Changes to a minibinder against a DUF86 domain-containing protein

Target, a DUF86 domain-containing protein from Euryarchaeota: MDEKRIARYLDKFGHIEERVGDILNWIEEAKVDKKSRLAVYKAAQEAVEAACDLVAMFLRDSGVPPKDDYTNFQKWGEMVDKNISECLKVANGLRNRLVHRYNGLDDRIALNSIEEIIPCLQEFVKVMKSWLRKKM

Starting binder, 70 residues: MRSIARLFSLLVSELEENGSVPDEDFREFVEVARTSPSPAVPPYVGLMYKKFLDTGHEKPAEVLLEILNQ

Co-folded model of the target and the binder:
Amino acid sequence: MDEKRIARYLDKFGHIEERVGDILNWIEEAKVDKKSRLAVYKAAQEAVEAACDLVAMFLRDSGVPPKDDYTNFQKWGEMVDKNISECLKVANGLRNRLVHRYNGLDDRIALNSIEEIIPCLQEFVKVMKSWLRKKM
Amino acid sequence: MRSIARLFSLLVSELEENGSVPDEDFREFVEVARTSPSPAVPPYVGLMYKKFLDTGHEKPAEVLLEILNQ
Repeated sequence: MDEKRIARYLDKFGHIEERVGDILNWIEEAKVDKKSRLAVYKAAQEAVEAACDLVAMFLRDSGVPPKDDYTNFQKWGEMVDKNISECLKVANGLRNRLVHRYNGLDDRIALNSIEEIIPCLQEFVKVMKSWLRKKM
Repeated sequence: MRSIARLFSLLVSELEENGSVPDEDFREFVEVARTSPSPAVPPYVGLMYKKFLDTGHEKPAEVLLEILNQ
């Protein structure tokens, strides 16, 4: 794996970590302040999107053609960690609801769901960093 | 009761910092794992099971394995 590809993985890890930090810093304020809440929603979307990108990159680098995000998480889970993948599928469902809020998103439920996905995003980054170290 | 995710993070922190998890924190995790309808519960129980197994905490691991097999 070349240095540019490694740098792309590291950049995506850093992006997830930064957005998780933003969520943790703002989540309590987001319960009562709309600006903070929209920022937390965007941070969650970006963190999950970066995880989706990493899984697609992992699959391609492992000789598996990537498909849709749900299928990709399922395949990644079979190869790496089924528990993390099940939690990431929950996270991806949440991201889709945040993007398509036309049916009346319940903010309290959404914020609770965002909080619930934080540790599995952190576990995902840990496992992916460990995998990348073995490739270097 | 705290969420399964907050309890997972707490237990992981205690395990990493102290090498063990206080009984009351573990019992709360188990209680939430048995009663919460959240779809995030099974994956967090599975992750915590693996962490206890990997660190040699067999009794807590057995409790979590039983929950996973329900």

The site was mostly helical, with a largely nonpolar centre made of target I84, C87, V90, I117, P119 and C120. Around it lay polar and charged target residues, including E28, N83, E86, E115, E116, E123 and K126. The binder met this surface mainly with its first and third helices.

All structures and binding outcomes here were computed, not measured. In each round a script changed the best design so far, called the template.

Round 1. R6L replaced an arginine in the binder's first helix that formed salt bridges with target E28 and E115. The variant was flagged as probably looser than the template in predicted binding, and was dropped. Leucine found no lasting partner, which suggested that this acidic edge needed the reach and positive charge of the arginine.

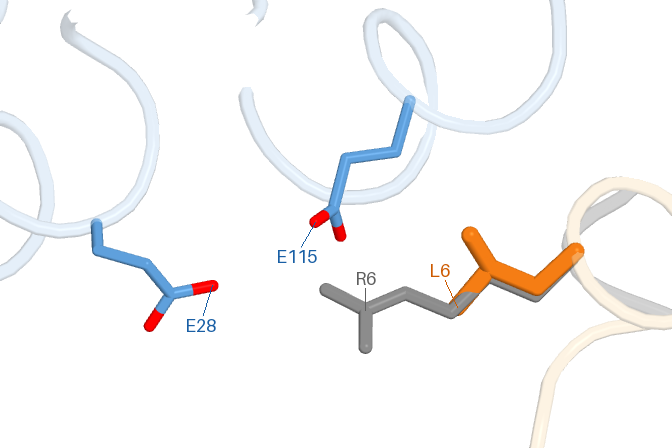
R6L with target E28 and E115, showing the old side chain in gray, the new one in orange and target residues in blue. The close-ups each come from a single predicted structure, whose polar contacts are dashed; some don't hold up in repeat predictions, and the text doesn't count them.

Round 2. A5Y put a large aromatic ring in place of a first-helix alanine that rested against target E116 and P119. With this change applied, binding was predicted to go down. The tyrosine lay against target E115 and E116, leaving P119, while binder S38, P39 and P43 lost their respective contacts with target E116, V90 and E86. The ring was probably too bulky to let the rest of the binder settle.

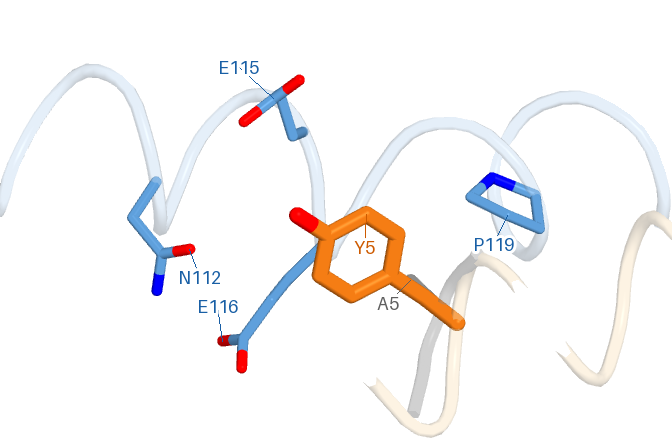
A5Y with target N112, E115, E116 and P119.

Round 3. M1P changed the binder's first residue, which had no stable contact with the target. The computed effect on binding was neutral, and the template stayed. Proline made no contact either, so stiffening this end of the chain apparently mattered little.

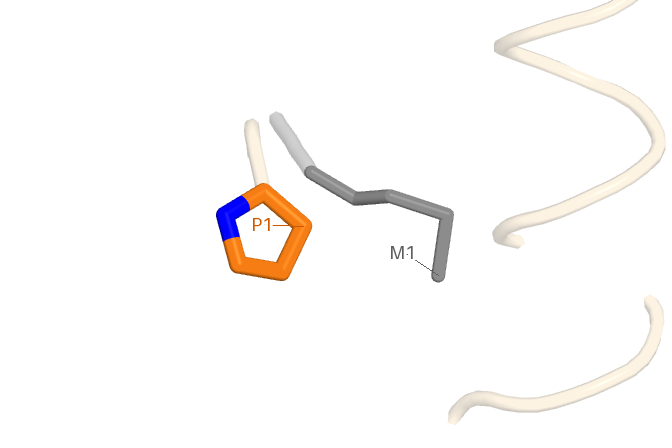
M1P, with no target residue near enough to draw.

Round 4. A5G removed the methyl group of the alanine lying against target E116 and P119. For this variant the predicted affinity improved, and it became the template. Glycine only grazed those two residues, but binder I4 and Y44 gained packing against target E116. Glycine usually costs a helix some stability, but in this template the extra room may have let its neighbours approach the target more closely.

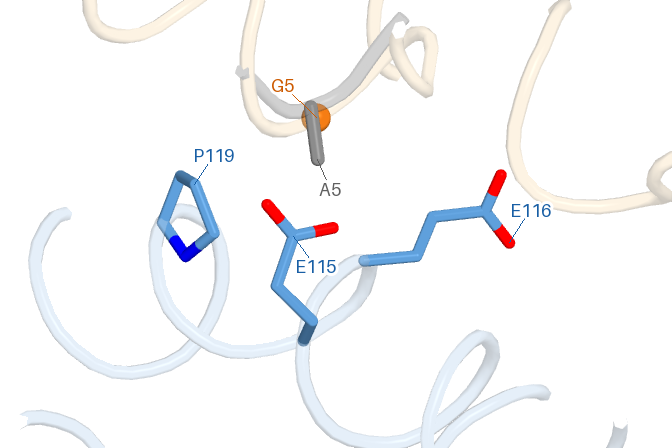
A5G with target E115, E116 and P119.

Round 5. G46A+E58K altered a third-helix glycine that brushed target N83 and a fourth-helix glutamate with no regular target partner. Under this pair, modelled affinity for the target went down. The new alanine pressed against target N83, while the lysine made no lasting contact. Crowding at binder position 46 was a plausible cause, though the charge reversal could not be excluded.

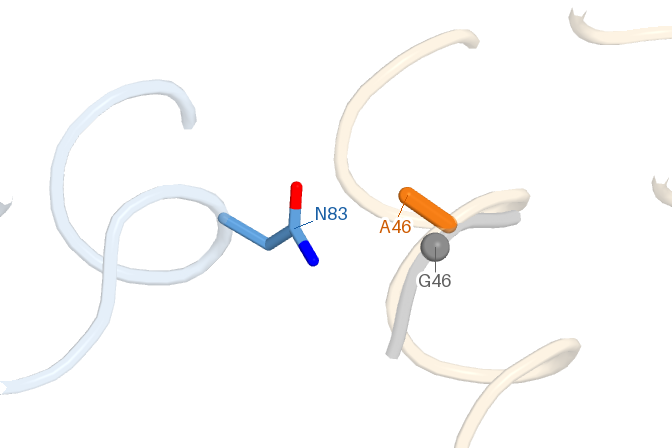
G46A with target N83.

Round 6. I4Y+G46Y placed tyrosines at a first-helix isoleucine that leaned on target E116 and at the same glycine beside target N83. Relative to the template, the pair was predicted to strongly disfavor complex formation. The binder could not be placed reliably, so there were no new contacts to read. Together with round 5, this hinted at little room around binder position 46, but neither round changed that position alone.

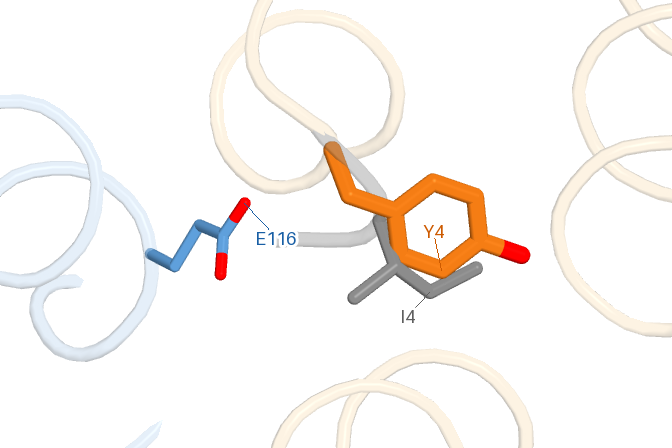
I4Y with target E116.

Round 7. A40L+H57Q changed a third-helix alanine that touched target E116 and a loop histidine with no persistent target contact. The prediction flagged the pair as probably tighter than the template, and both changes were carried forward alongside A5G. Leucine reached across target C87, V90 and E116, whereas the glutamine found no partner. Binder S3 and the backbone of G5 now hydrogen-bonded to target E116, and binder R6 paired with target E28, as it had at the start. In exchange, binder I4 and S38 let go of target E116, and binder P43 of target C87. Better coverage of the nonpolar patch by leucine was the natural explanation, although the two changes were not tested separately.

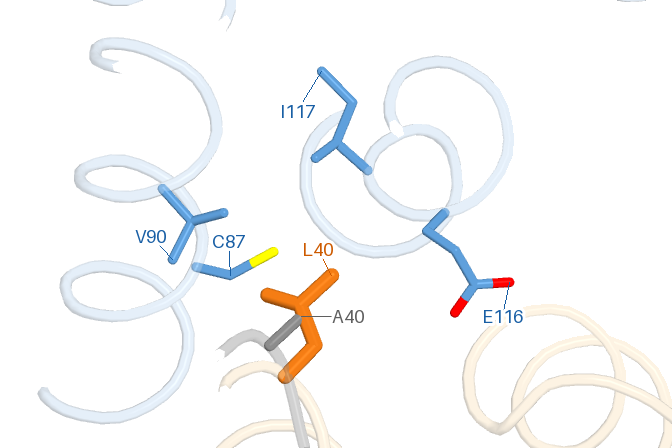
A40L with target C87, V90, E116 and I117.

Round 8. F8Y added a hydroxyl to the first-helix phenylalanine lying on target P119 and E123. With the hydroxyl in place, computed binding fell. Tyrosine kept that packing and added a hydrogen bond to target E123, but binder S3 and G5 lost their hydrogen bonds to target E116, with S3 merely resting against it. Accommodating the new bond may have shifted the start of the helix at a net cost.

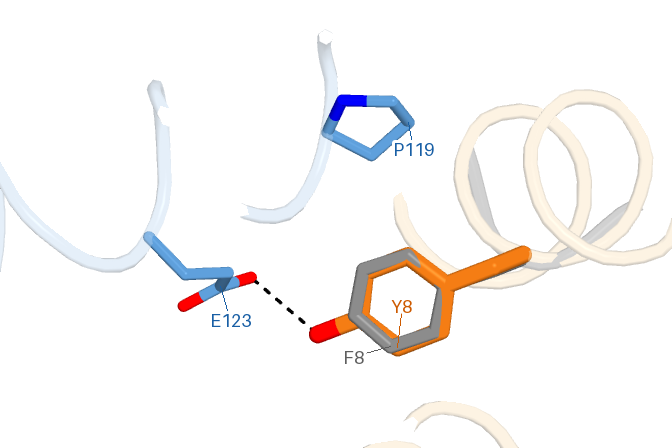
F8Y with target P119 and E123.

Round 9. V12T exchanged a first-helix valine that only skimmed target K126 for a polar residue of similar shape. Its predicted effect on binding was neutral, and it was not kept. Threonine skimmed the same lysine, a contact presumably too slight for polarity to matter.

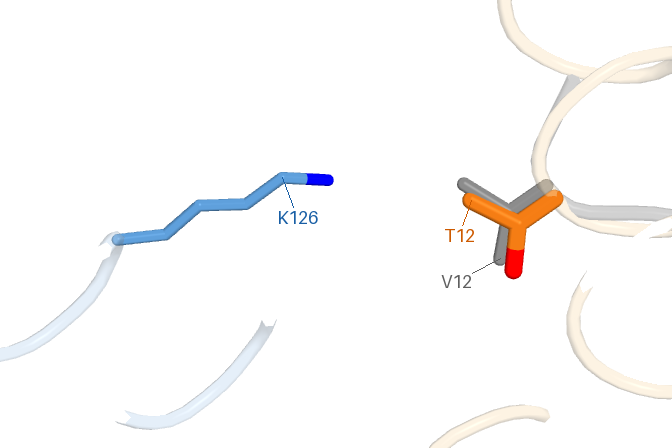
V12T with target K126.

Round 10. S13R put a long, positive side chain at a first-helix serine that had no settled target contact. For this variant the modelled affinity held steady, leaving the template as it was. The arginine found no partner either. Adding positive charge against an acidic site seemed to do little without a carboxylate to pair with.

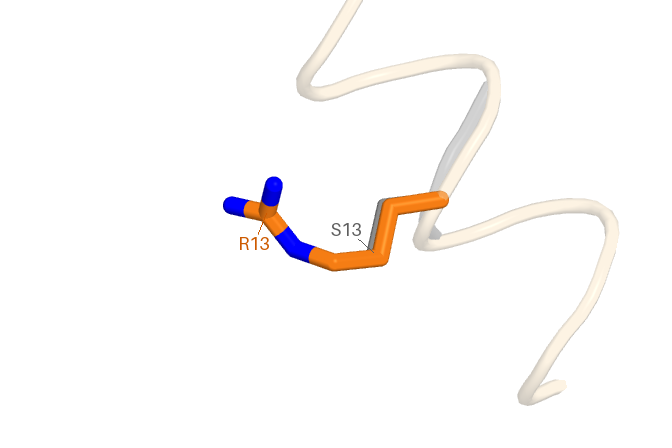
S13R, with no target residue within drawing range.

Round 11. K50Q removed the charge from a third-helix lysine that made no lasting contact with the target. Under this change, predicted affinity went down. Glutamine also stayed unengaged, yet binder S3 and G5 lost their hydrogen bonds to target E116, binder S38 regained its own, and binder R6 lost its salt bridge to target E28. The lysine may have offered longer-range attraction to the acidic surface, but contacts at this position did not explain the result.

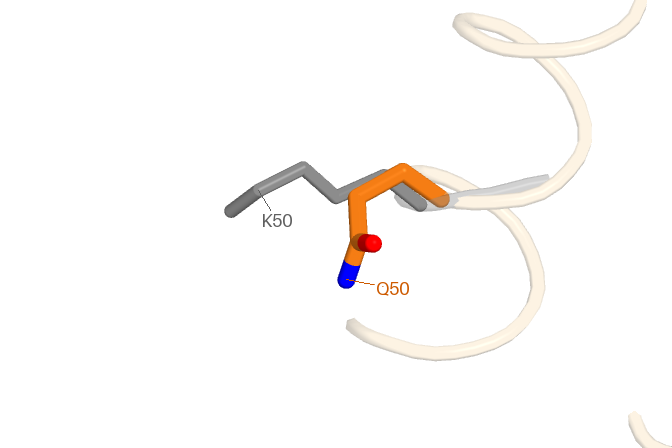
K50Q, with no target residue close enough to show.

Round 12. F52L shrank a third-helix phenylalanine that had no regular contact with the target. Relative to the template, it seemed to leave modelled complex formation unaffected, and it was not adopted. Leucine likewise stayed off the target, and binder Y44 picked up packing against target C87 without evident benefit.

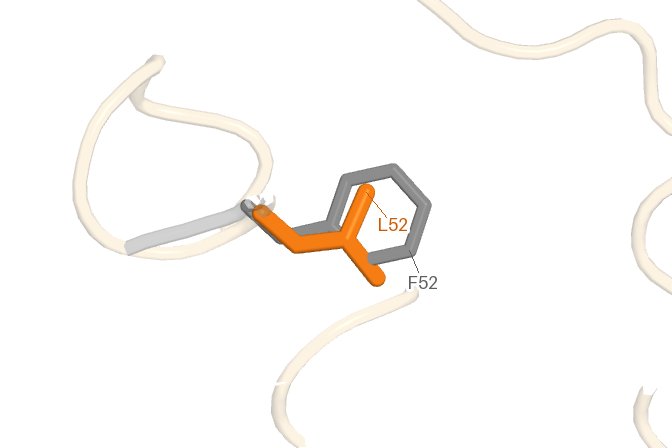
F52L, with no target residue near enough to draw.

Round 13. Y44T replaced the third-helix tyrosine that lay on target P119 and C120 and hydrogen-bonded to the backbone of target E116 and C120. The variant was flagged as probably far looser than the template in predicted binding. Threonine made no stable contact. Binder S3 moved its hydrogen bond from target E116 to E115, and binder G5 lost its bond to target E116, while binder I4 and S38 returned to that glutamate. Threonine kept a hydroxyl but was probably too short to bring it to the target backbone or to fill the space left by the ring.

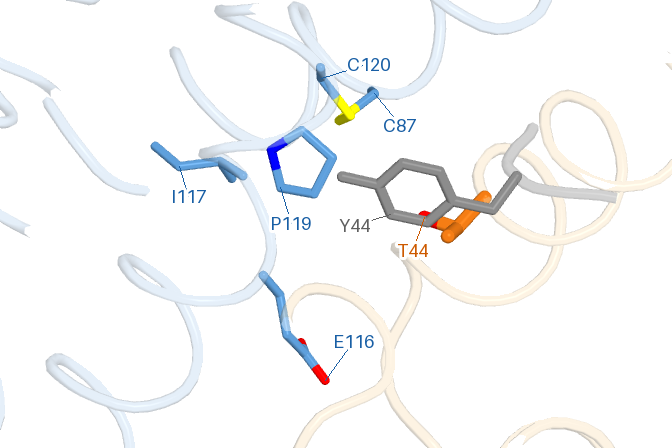
Y44T with target C87, E116, I117, P119 and C120.

Round 14. K50Q+E58F combined the change from round 11 with a phenylalanine in the fourth helix, where neither old residue had a steady target partner. With both applied, binding was predicted to go down. Neither new side chain engaged the target. Binder S3, G5 and R6 lost the same bonds as in round 11, while binder I4 and S38 gained contact with target E116. Since K50Q alone had done much the same, it was the likely cause, and E58F did not rescue it.

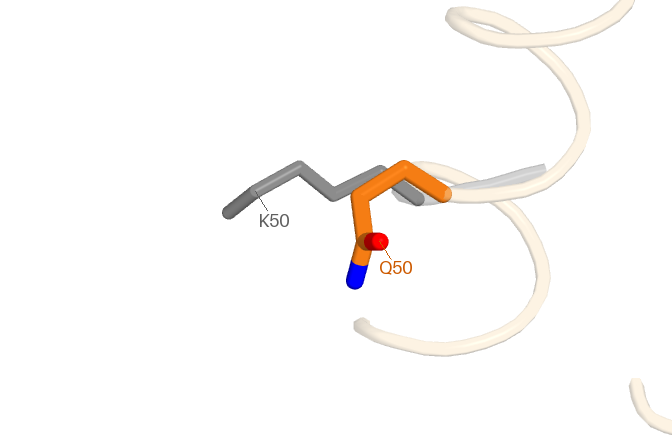
K50Q, with no target residue within drawing range.

Round 15. G5A restored the original alanine where the glycine backbone now hydrogen-bonded to target E116. The computed effect on binding was neutral, so glycine stayed. Alanine again rested on target E116 and P119, and the hydrogen bonds from binder positions 3 and 5 to target E116 disappeared. Packing may have made up for those bonds. The advantage of glycine in round 4 thus appeared to depend on the surrounding sequence, which now included A40L+H57Q.

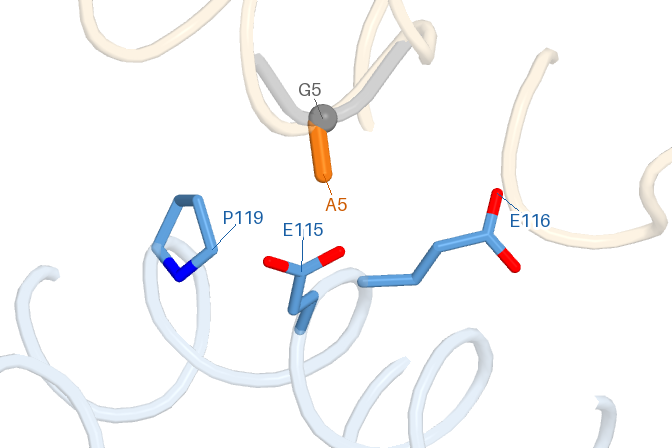
G5A with target E115, E116 and P119.

Round 16. V12T+D23E changed the valine that grazed target K126 and a second-helix aspartate with no persistent target contact. For this variant the predicted affinity held steady, and neither change was kept. Neither new residue made a lasting contact, as might be expected for conservative substitutions outside the centre of the interface.

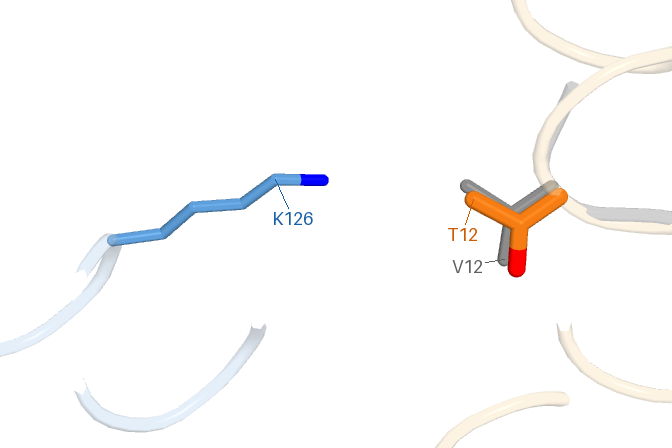
V12T with target K126.

Round 17. L40W+P43N altered two third-helix residues, the leucine covering target C87, V90 and E116 and the proline set against target N83 and E86. Under this pair, modelled affinity fell sharply. Tryptophan kept the leucine's partners and added target I117. Asparagine hydrogen-bonded to the backbone of target N83 and touched target C87 in place of the proline's packing, and binder S3 lost its bond to target E116. An oversized ring or the loss of the rigid proline could have outweighed the new contacts, and this round could not tell them apart.

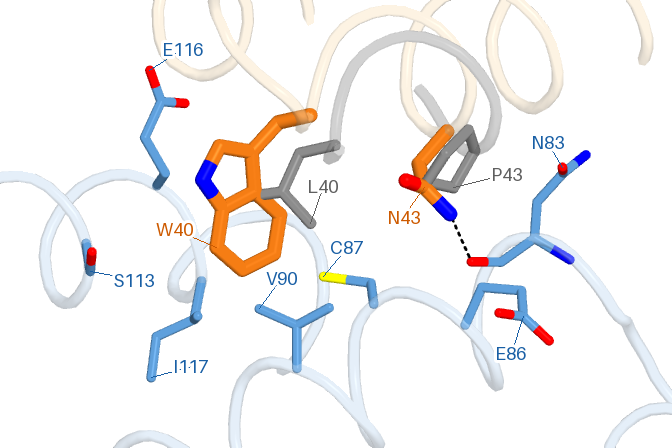
L40W+P43N with target N83, E86, C87, V90, S113, E116 and I117.

The best design was the template from round 7, carrying A5G+A40L+H57Q. It was predicted to bind far better than the starting design, and its interface was modelled with confidence.

Final binder: MRSIGRLFSLLVSELEENGSVPDEDFREFVEVARTSPSPLVPPYVGLMYKKFLDTGQEKPAEVLLEILNQ

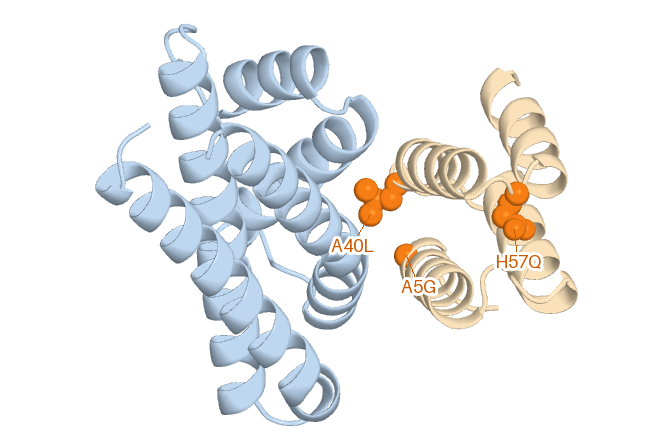
The whole final complex, with the target in pale blue, the binder in pale orange and side chains that differ from the start as orange spheres.

The predictions favored a binder whose third helix covered the nonpolar centre of the site. The clearest need was tyrosine at binder position 44, long enough both to lie on target P119 and C120 and to bond to the target backbone. Around it, the best design had a medium-sized aliphatic residue, L40, over target C87 and V90, a compact P43 against target N83 and E86, and L47 against target N83 and I84, although L47 was never varied.

At the acidic rim, the predictions favored a small residue at binder position 5, arginine at 6 for target E28 and E115, and phenylalanine over tyrosine at 8. Binder K50 was worth keeping despite its lack of direct contact. Salt bridges from binder E16 to target K126 and from binder K51 to target E123 completed the interface but went untested. The changes to avoid were bulk at binder position 5, loss of positive charge at 6 or 50, and a short side chain at 44. On the weaker evidence of paired changes, so were enlarging binder G46 and combining tryptophan at 40 with asparagine at 43.